Student: The target is a bacterial DUF2442 domain-containing protein: MYEHEGICYAETTSPGIRIIAVKPLPNRMLRVTFSNGEIRRFDTKKLKGPAFAPLAEDAVFENPIIFHGILTWADGTIDVAPETVYAESQIDEEVSA
The starting nanobody is: QVKLQQSGGGLVQPGGSLRLSCAASESIGANYYRGWYRQAPGNQRELVATIDSGGGTYYADSVKGRFTISRDNAKNTVYLQMNNLEPGDTAVYYCNLIEIYSKYNVDLYWGQGTQVTVSS

Computed backbone of the complex, before any changes:
């Protein structure tokens, strides 16, 4: 199981991956730009459990906030470790236009 | 409209070297990533290396020490120097460009791909 908080405050010798940009897409997908220079698509339906149930509401899902490199919704009451998003995502091969 | 034109690639023996190039058709904004990816038959496309607008680089573990990403800003071109090539490096290589306008607005462009084949 992925760690809930992917930020390590005690050690900086192995910098963790962070999220630097996000855009909601159709079908509960997100386009996510990571600090290693990748852009990937993440299916938020992969997030399991009651903590993520509010993402079923458009008003919640469509309003992500990046806080200190971490993907959040609902004023931070919902968050996902950047490493989890990365591990569950796929490279975005579709061109912006 | 930014277009990415790739060049380089080809057939090389194990231990050999190749240099890939990826030229952008226009000047690139102040905040960006340029990257190289590869896709072998039957596999998903995977990251090889990236370079950001500040010159920071990132490498996949499988290529560290053998591959070097670099750029020539005057030519809007990014390069991938591939040394000590192995058969496992055989793939179609793609460059990309990510232009970042804000935390909530980015553009993504891909090059056309070039084949690299490492075989004896």
């Amino acid at each position: 199981m992925y760690e809930h908080e992917g930020i390590c405050y005690a050690e900086t010798t192995s910098p963790g991956i962070r999220i630097i940009a996000v855009k909601p897409l159709p079908n509960r997908m997100l386009r996510v730009t990571f600090s290693n220079g990748e852009i990937r698509r993440f299916d938020t339906k992969k997030l399991k459990g009651p903590a993520f149930a509010p993402l079923a509401e458009d008003a919640v899902f469509e309003n992500p906030i990046i806080f200190h490199g971490i993907l959040t919704w609902a004023d931070g009451t919902i968050d996902v470790a950047p490493e989890t998003v990365y591990a569950e995502s796929q490279i975005d091969e579709e061109v912006s236009a | 409209q930014v277009k990415l034109q790739q060049s380089g690639g080809g057939l090389v023996q194990p231990g050999g070297s190749l240099r890939l190039s990826c030229a952008a058709s226009e000047s690139i904004g102040a905040n960006y990533y340029r990257g190289w990816y590869r896709q072998a038959p039957g596999n998903q496309r995977e990251l090889v290396a990236t370079i950001d607008s500040g010159g920071g680089t990132y490498y996949a573990d499988s290529v560290k020490g053998r591959f070097t990403i670099s750029r020539d800003n005057a030519k809007n071109t990014v390069y991938l120097q591939m040394n000590n090539l192995e058969p496992g490096d055989t793939a179609v290589y793609y460059c990309n460009l990510i232009e970042i306008y804000s935390k909530y607005n980015v553009d993504l462009y891909w090059g056309q791909g070039t084949q690299v084949t490492v075989s004896s």

Tutor: Every structure and effect described here comes from a computed prediction of the interface, not from a measurement.

Student: Numbering each chain sequentially, tell me what the nanobody change D107E does to predicted affinity for the target.

Tutor: It leaves it about the same. D107, in CDR3, rests against S96 in the target's C-terminal tail, and glutamate does likewise. The charge is kept and the extra length finds no new partner. The starting design remains our template, the best design so far.

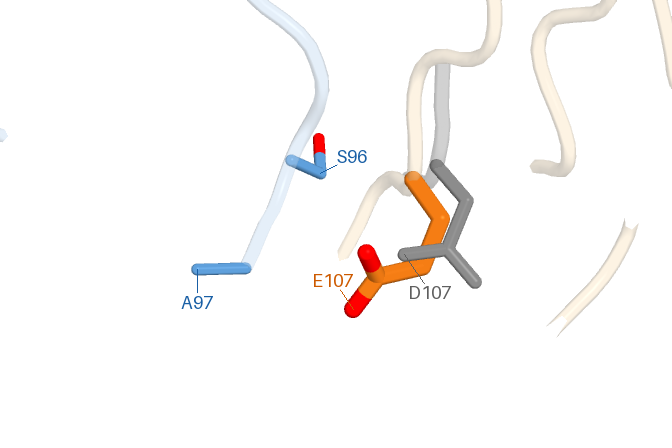
D107E beside target S96 and A97, with the old side chain gray, the new one orange and target residues blue. Throughout, dashed lines are the polar contacts of just the one model drawn; some don't hold up in repeat predictions, and the text doesn't count them.

Student: Describe the change in predicted affinity resulting from Y33L.

Tutor: Predicted affinity falls sharply. The binder's Y33, in CDR1, lies against target I20, T33 and G37 and hydrogen-bonds to the backbone of S35. With leucine, no reliable complex emerges. Leucine is hydrophobic but lacks both the flat ring and the hydroxyl, and either loss could matter. We keep tyrosine.

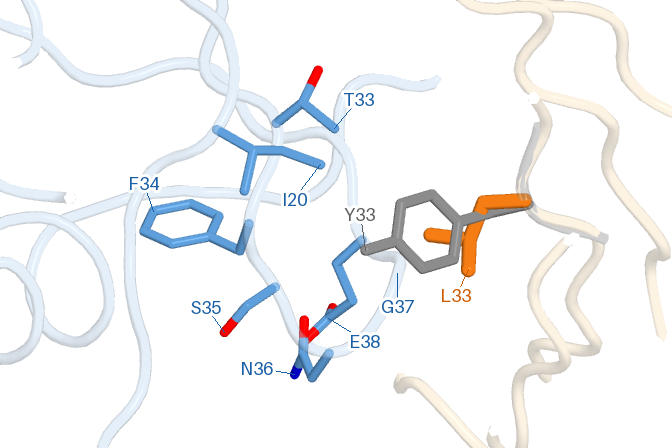
Y33L laid onto the template's pose, near target I20, T33, S35 and G37.

Student: Is complex formation predicted to be favoured or disfavoured by Y109H?

Tutor: Neither to any clear degree. This CDR3 tyrosine only grazes target V95, and histidine only grazes S96, so there seems little to gain or lose. The template stands.

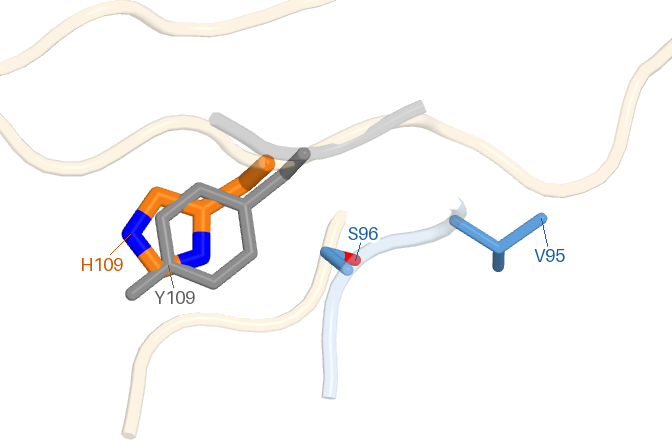
Y109H near target V95 and S96.

Student: What does L108Q do to predicted affinity?

Tutor: It raises it. L108, in CDR3, sits against target I39 and D92, and its backbone hydrogen-bonds to S96. Glutamine keeps the I39 contact and the S96 bonds while adding hydrogen bonds to the backbone of D92 and E94. Its amide probably suits the tail's exposed backbone, which leucine's side chain cannot bond to.

Elsewhere, binder V106 gains a backbone hydrogen bond to target R31, and Y33 settles against target S35 and N36, though binder W110 loses its I91 contact and its bond to D92. This candidate becomes the template.

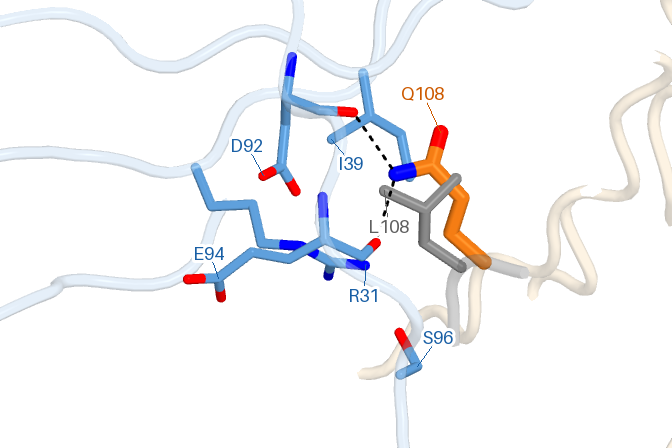
L108Q among target R31, I39, D92, E94 and S96.

Student: How does predicted affinity respond to Q108S?

Tutor: It drops steeply, and the complex can no longer be modelled with confidence. Serine is polar too, but probably too short to lie against target I39 or reach the backbone of D92 and E94. Since leucine is tolerated, the position seems to need bulk first, with hydrogen bonding a bonus. Q108 stays.

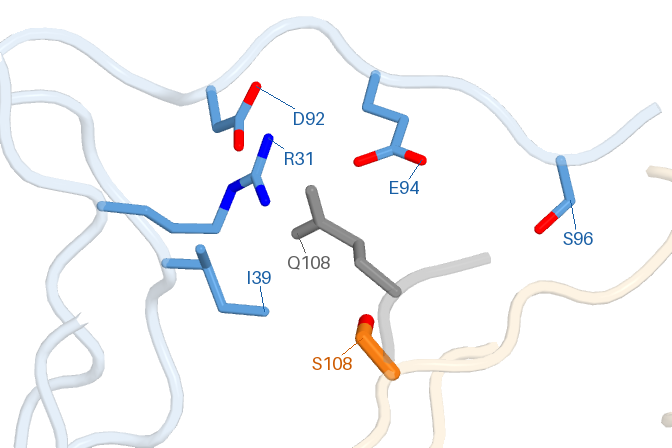
Q108S with target R31, I39, D92, E94 and S96.

Student: Does G29S favour or disfavour the modelled complex?

Tutor: Neither; formation is essentially unaffected. This CDR1 position makes no lasting contact with the target as glycine or as serine. We leave the template alone.

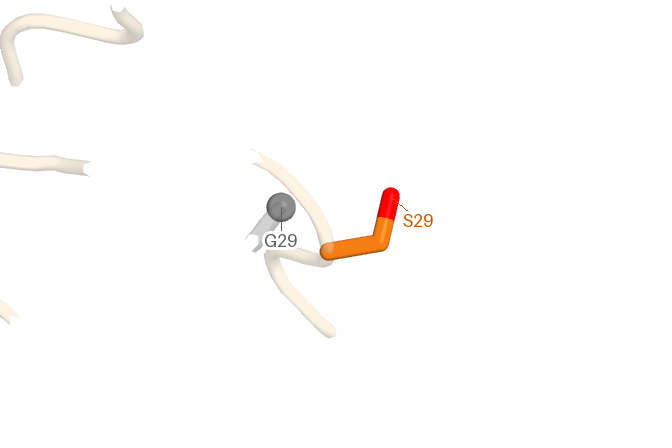
G29S, with no target residue close enough to show.

Student: Tell me what Y33F and K103T together do to predicted affinity.

Tutor: They raise it. Phenylalanine keeps the ring against target I20, S35, N36 and G37, giving up only the hydrogen bond to S35. In CDR3, threonine loses lysine's contact with target I66 but retains the backbone-to-backbone bond with V22, on a target strand.

Those lost contacts appear dispensable, but the contact pattern doesn't explain the gain, and neither change can be credited alone. Both enter the template.

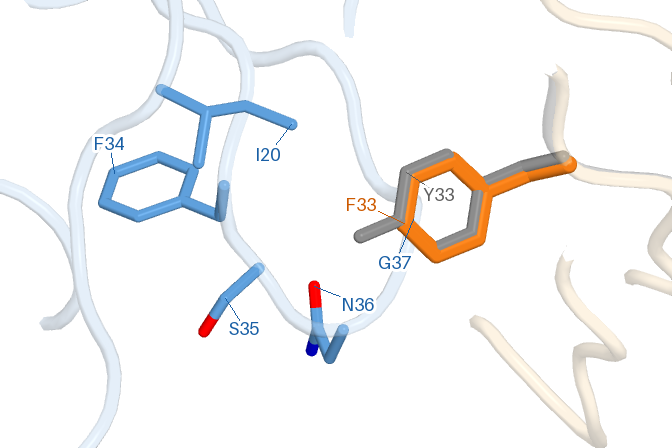
Y33F against target I20, S35, N36 and G37.

Student: Describe the effect of I98M on predicted affinity.

Tutor: It falls a long way. I98, in CDR3, touches target I39, while the longer methionine spreads across target T33, G37, E38 and I39. Binder Y37 gains a bond to the G37 backbone, but three binder contacts disappear: R45 against E93, D107 against S96, and the V106 bond to R31. Methionine may crowd this spot and disturb its surroundings, so touching more residues need not help. We keep isoleucine.

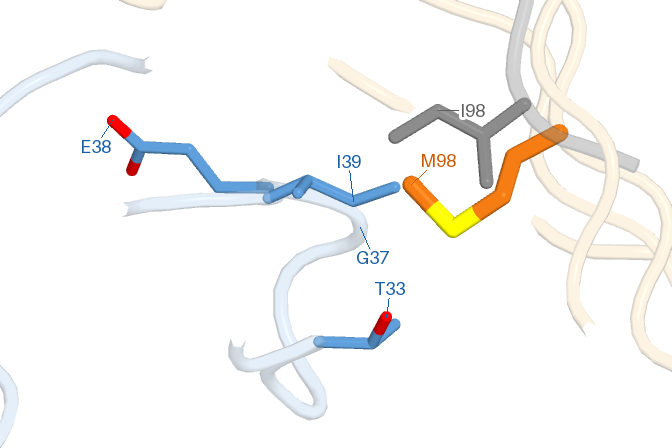
I98M beside target T33, G37, E38 and I39.

Student: Is the predicted complex favoured or disfavoured by F33I?

Tutor: Strongly disfavoured. Isoleucine holds on to target S35 and G37 but loses I20 and N36, and the nanobody shifts. A few contacts form, including binder I100 against I20, but framework Y37 leaves target E38 and I91, and R45 no longer lies against E93. Together with the leucine result, this suggests that hydrophobicity cannot replace the ring's shape. F33 stays.

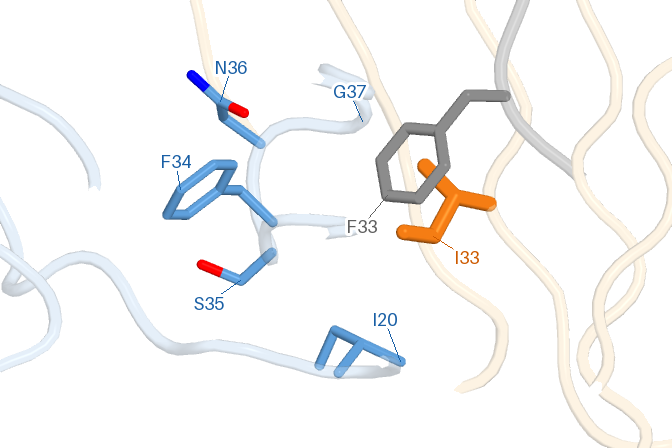
F33I near target I20, S35, N36 and G37.

Student: And what does F33Q do to predicted affinity?

Tutor: It lowers it greatly, leaving no dependable binding arrangement. Glutamine could in principle bond to the target's loop backbone, but a flexible polar chain is probably a poor cover for the surface from I20 to G37 that the ring occupies. The template is unchanged.

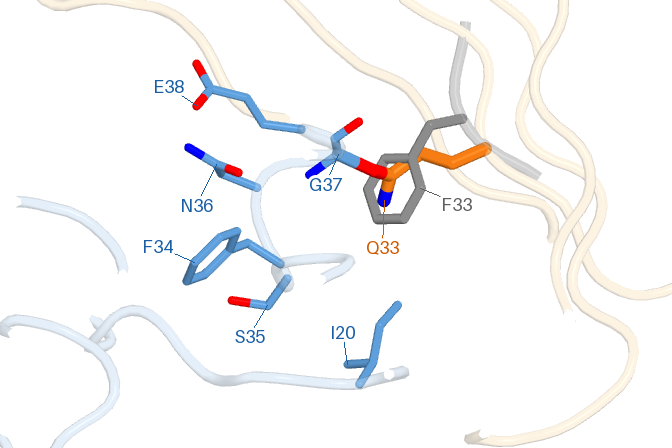
F33Q near target I20 and residues F34 to E38.

Student: What change in predicted affinity follows from N96Y?

Tutor: A large fall. N96, at the base of CDR3, only brushes target G37. Tyrosine hydrogen-bonds to that residue's backbone, and some other contacts appear, including a bond from binder Y37 to the I39 backbone. However, binder F33 loses target I20, and Y37 loses E38 and I91. The larger residue seems to unseat its neighbours, so we retain asparagine.

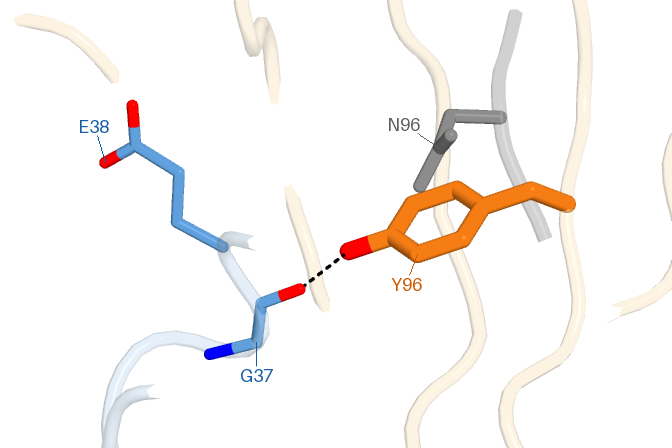
N96Y beside target G37 and E38.

Student: Is complex formation expected to be favoured or disfavoured by F33T with I98R?

Tutor: Heavily disfavoured, with no trustworthy complex predicted. The pair removes the ring from target I20 and the neighbouring loop, and puts a long, charged side chain where isoleucine meets the hydrophobic target I39. Either could be enough, and this candidate cannot separate them. Neither is kept.

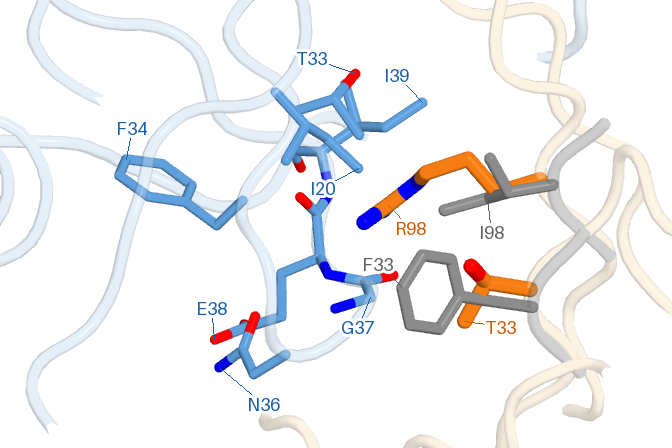
F33T and I98R laid onto the template's pose, near target I20, N36, G37 and I39.

Student: Tell me what Y104F does to predicted affinity.

Tutor: It leaves it roughly where it is. In the template, this CDR3 tyrosine skims target A21, V22 and K23, and phenylalanine skims the last two. The hydroxyl apparently contributes little. The template keeps Y104.

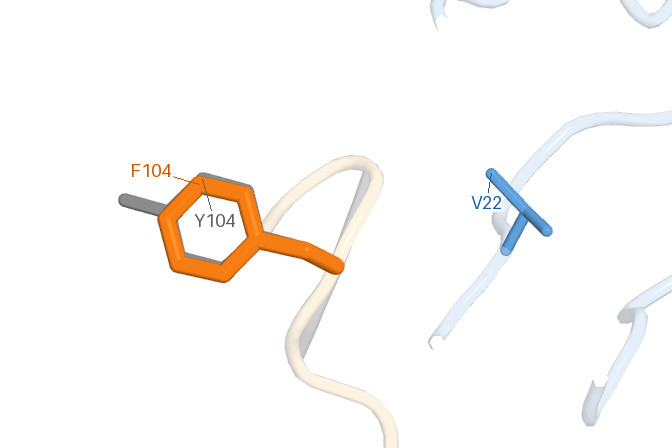
Y104F beside target V22.

Student: Describe what happens to predicted affinity with S102T.

Tutor: It holds steady. Serine and threonine at this CDR3 position both make only glancing contact with target A21. Binder W110 picks up a contact with target V95, without evident benefit, so we stay with serine.

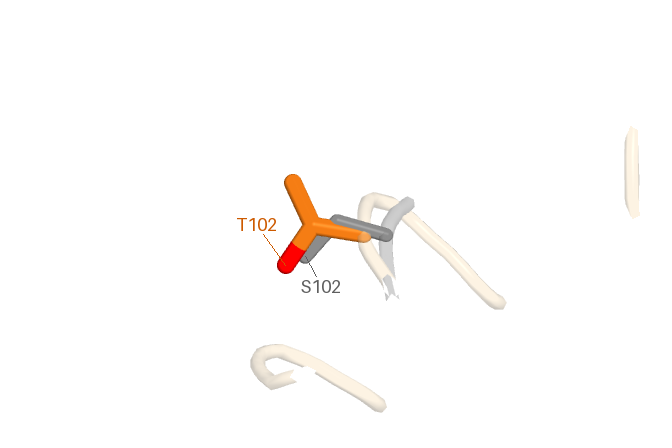
S102T, with no target residue near enough to draw.

Student: Do F33R and T103R together favour or disfavour the modelled complex?

Tutor: They disfavour it strongly, and no convincing arrangement is found. The template's ring against target I20 and its backbone bond from position 103 to V22 can no longer be placed. I suspect the missing ring, because other non-aromatic replacements fare badly and position 103 tolerates the similarly charged lysine. That remains an inference, since both changes come together. The template stands.

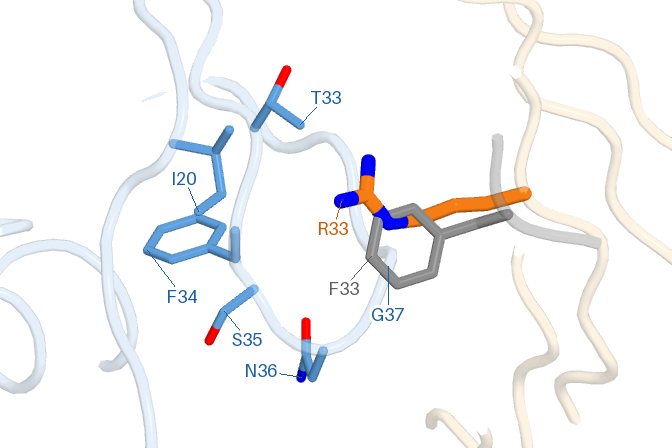
F33R near target I20, T33, S35, N36 and G37.

Student: What does I98V do to predicted affinity?

Tutor: It raises it. Valine, one carbon smaller, still touches target I39, and two framework contacts are added: binder R45 against target I91, and L47 against N36. A compact branched residue may let the surrounding surface seat more closely, which also fits the poor result with methionine. V98 joins the template.

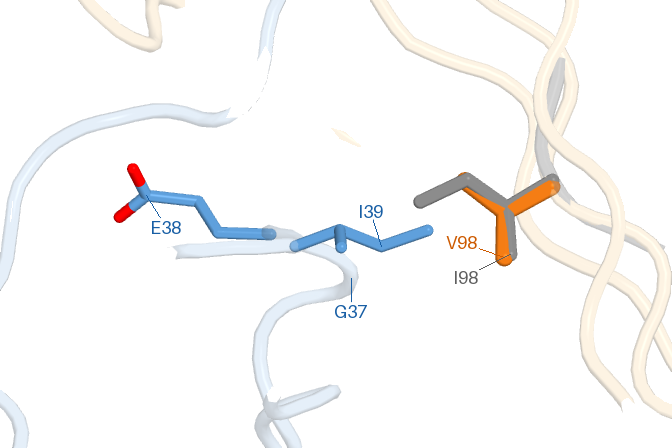
I98V beside target G37, E38 and I39.

Student: Describe the change in predicted affinity from D107S.

Tutor: It holds about level. Aspartate rests on target S96, whereas serine hardly reaches it. With glutamate also neutral, neither the charge nor this contact looks important. D107 remains.

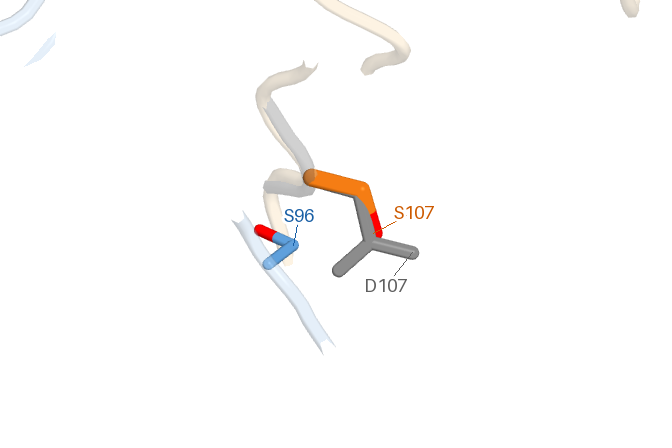
D107S next to target S96.

Student: Is complex formation predicted to be favoured or disfavoured by T50R with Y109Q?

Tutor: Strongly disfavoured; the prediction settles on no reliable complex. In the template, T50 in CDR2 hydrogen-bonds to the backbone of target N36, while Y109 only grazes V95 and S96. Arginine may be too large to fit against the N36 loop. It is the likelier cause, given that histidine is tolerated at 109, but neither change is isolated. Both are dropped.

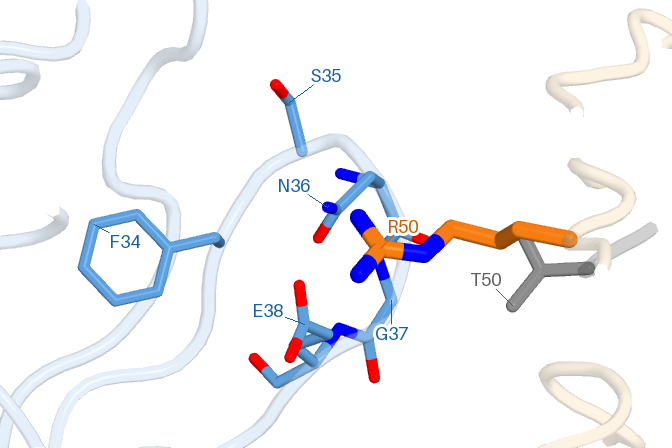
T50R laid onto the template's pose, near target S35, N36, G37 and E38.

Student: Which design comes out best overall?

Tutor: The template carrying Y33F, I98V, K103T and L108Q. It is predicted to bind far better than the starting nanobody, with a confidently modelled interface.

Its sequence is: QVKLQQSGGGLVQPGGSLRLSCAASESIGANYFRGWYRQAPGNQRELVATIDSGGGTYYADSVKGRFTISRDNAKNTVYLQMNNLEPGDTAVYYCNLVEIYSTYNVDQYWGQGTQVTVSS

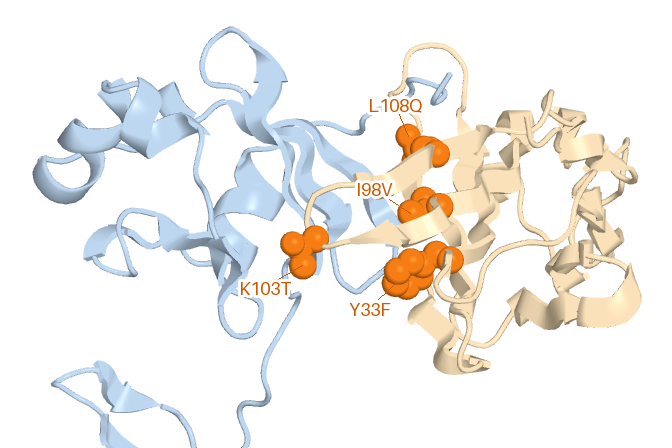
The final complex, with the target pale blue, the binder pale orange and the side chains that differ from the start as orange spheres.

Student: What does this target want from a binder?

Tutor: The predictions favour an aromatic ring at binder position 33, covering target I20 and the turn from S35 to G37. They favour a small, branched hydrophobic residue at 98 against target I39. At 108 they favour glutamine, long enough to touch I39 and able to bond to the backbone of the target's tail.

Around these, binder T50, L47 and Y58 meet target N36, and the backbone at 103 and 106 bonds to target V22 and R31. The framework contributes too: Y37 lies on target E38 and I91, R45 forms a salt bridge with E93, and W110 also holds E93. Most of these supporting positions are not varied alone, so their preferences are less certain. Binder positions 29, 102, 104, 107 and 109 accept the single changes tried, with no clear gain.

The predictions argue against a non-aromatic residue at 33, a very short one at 108, and added length or bulk at 96, 98 and probably 50. They favour a close fit along the target's stretch from S35 to I39, where a new contact from a larger side chain can cost several others.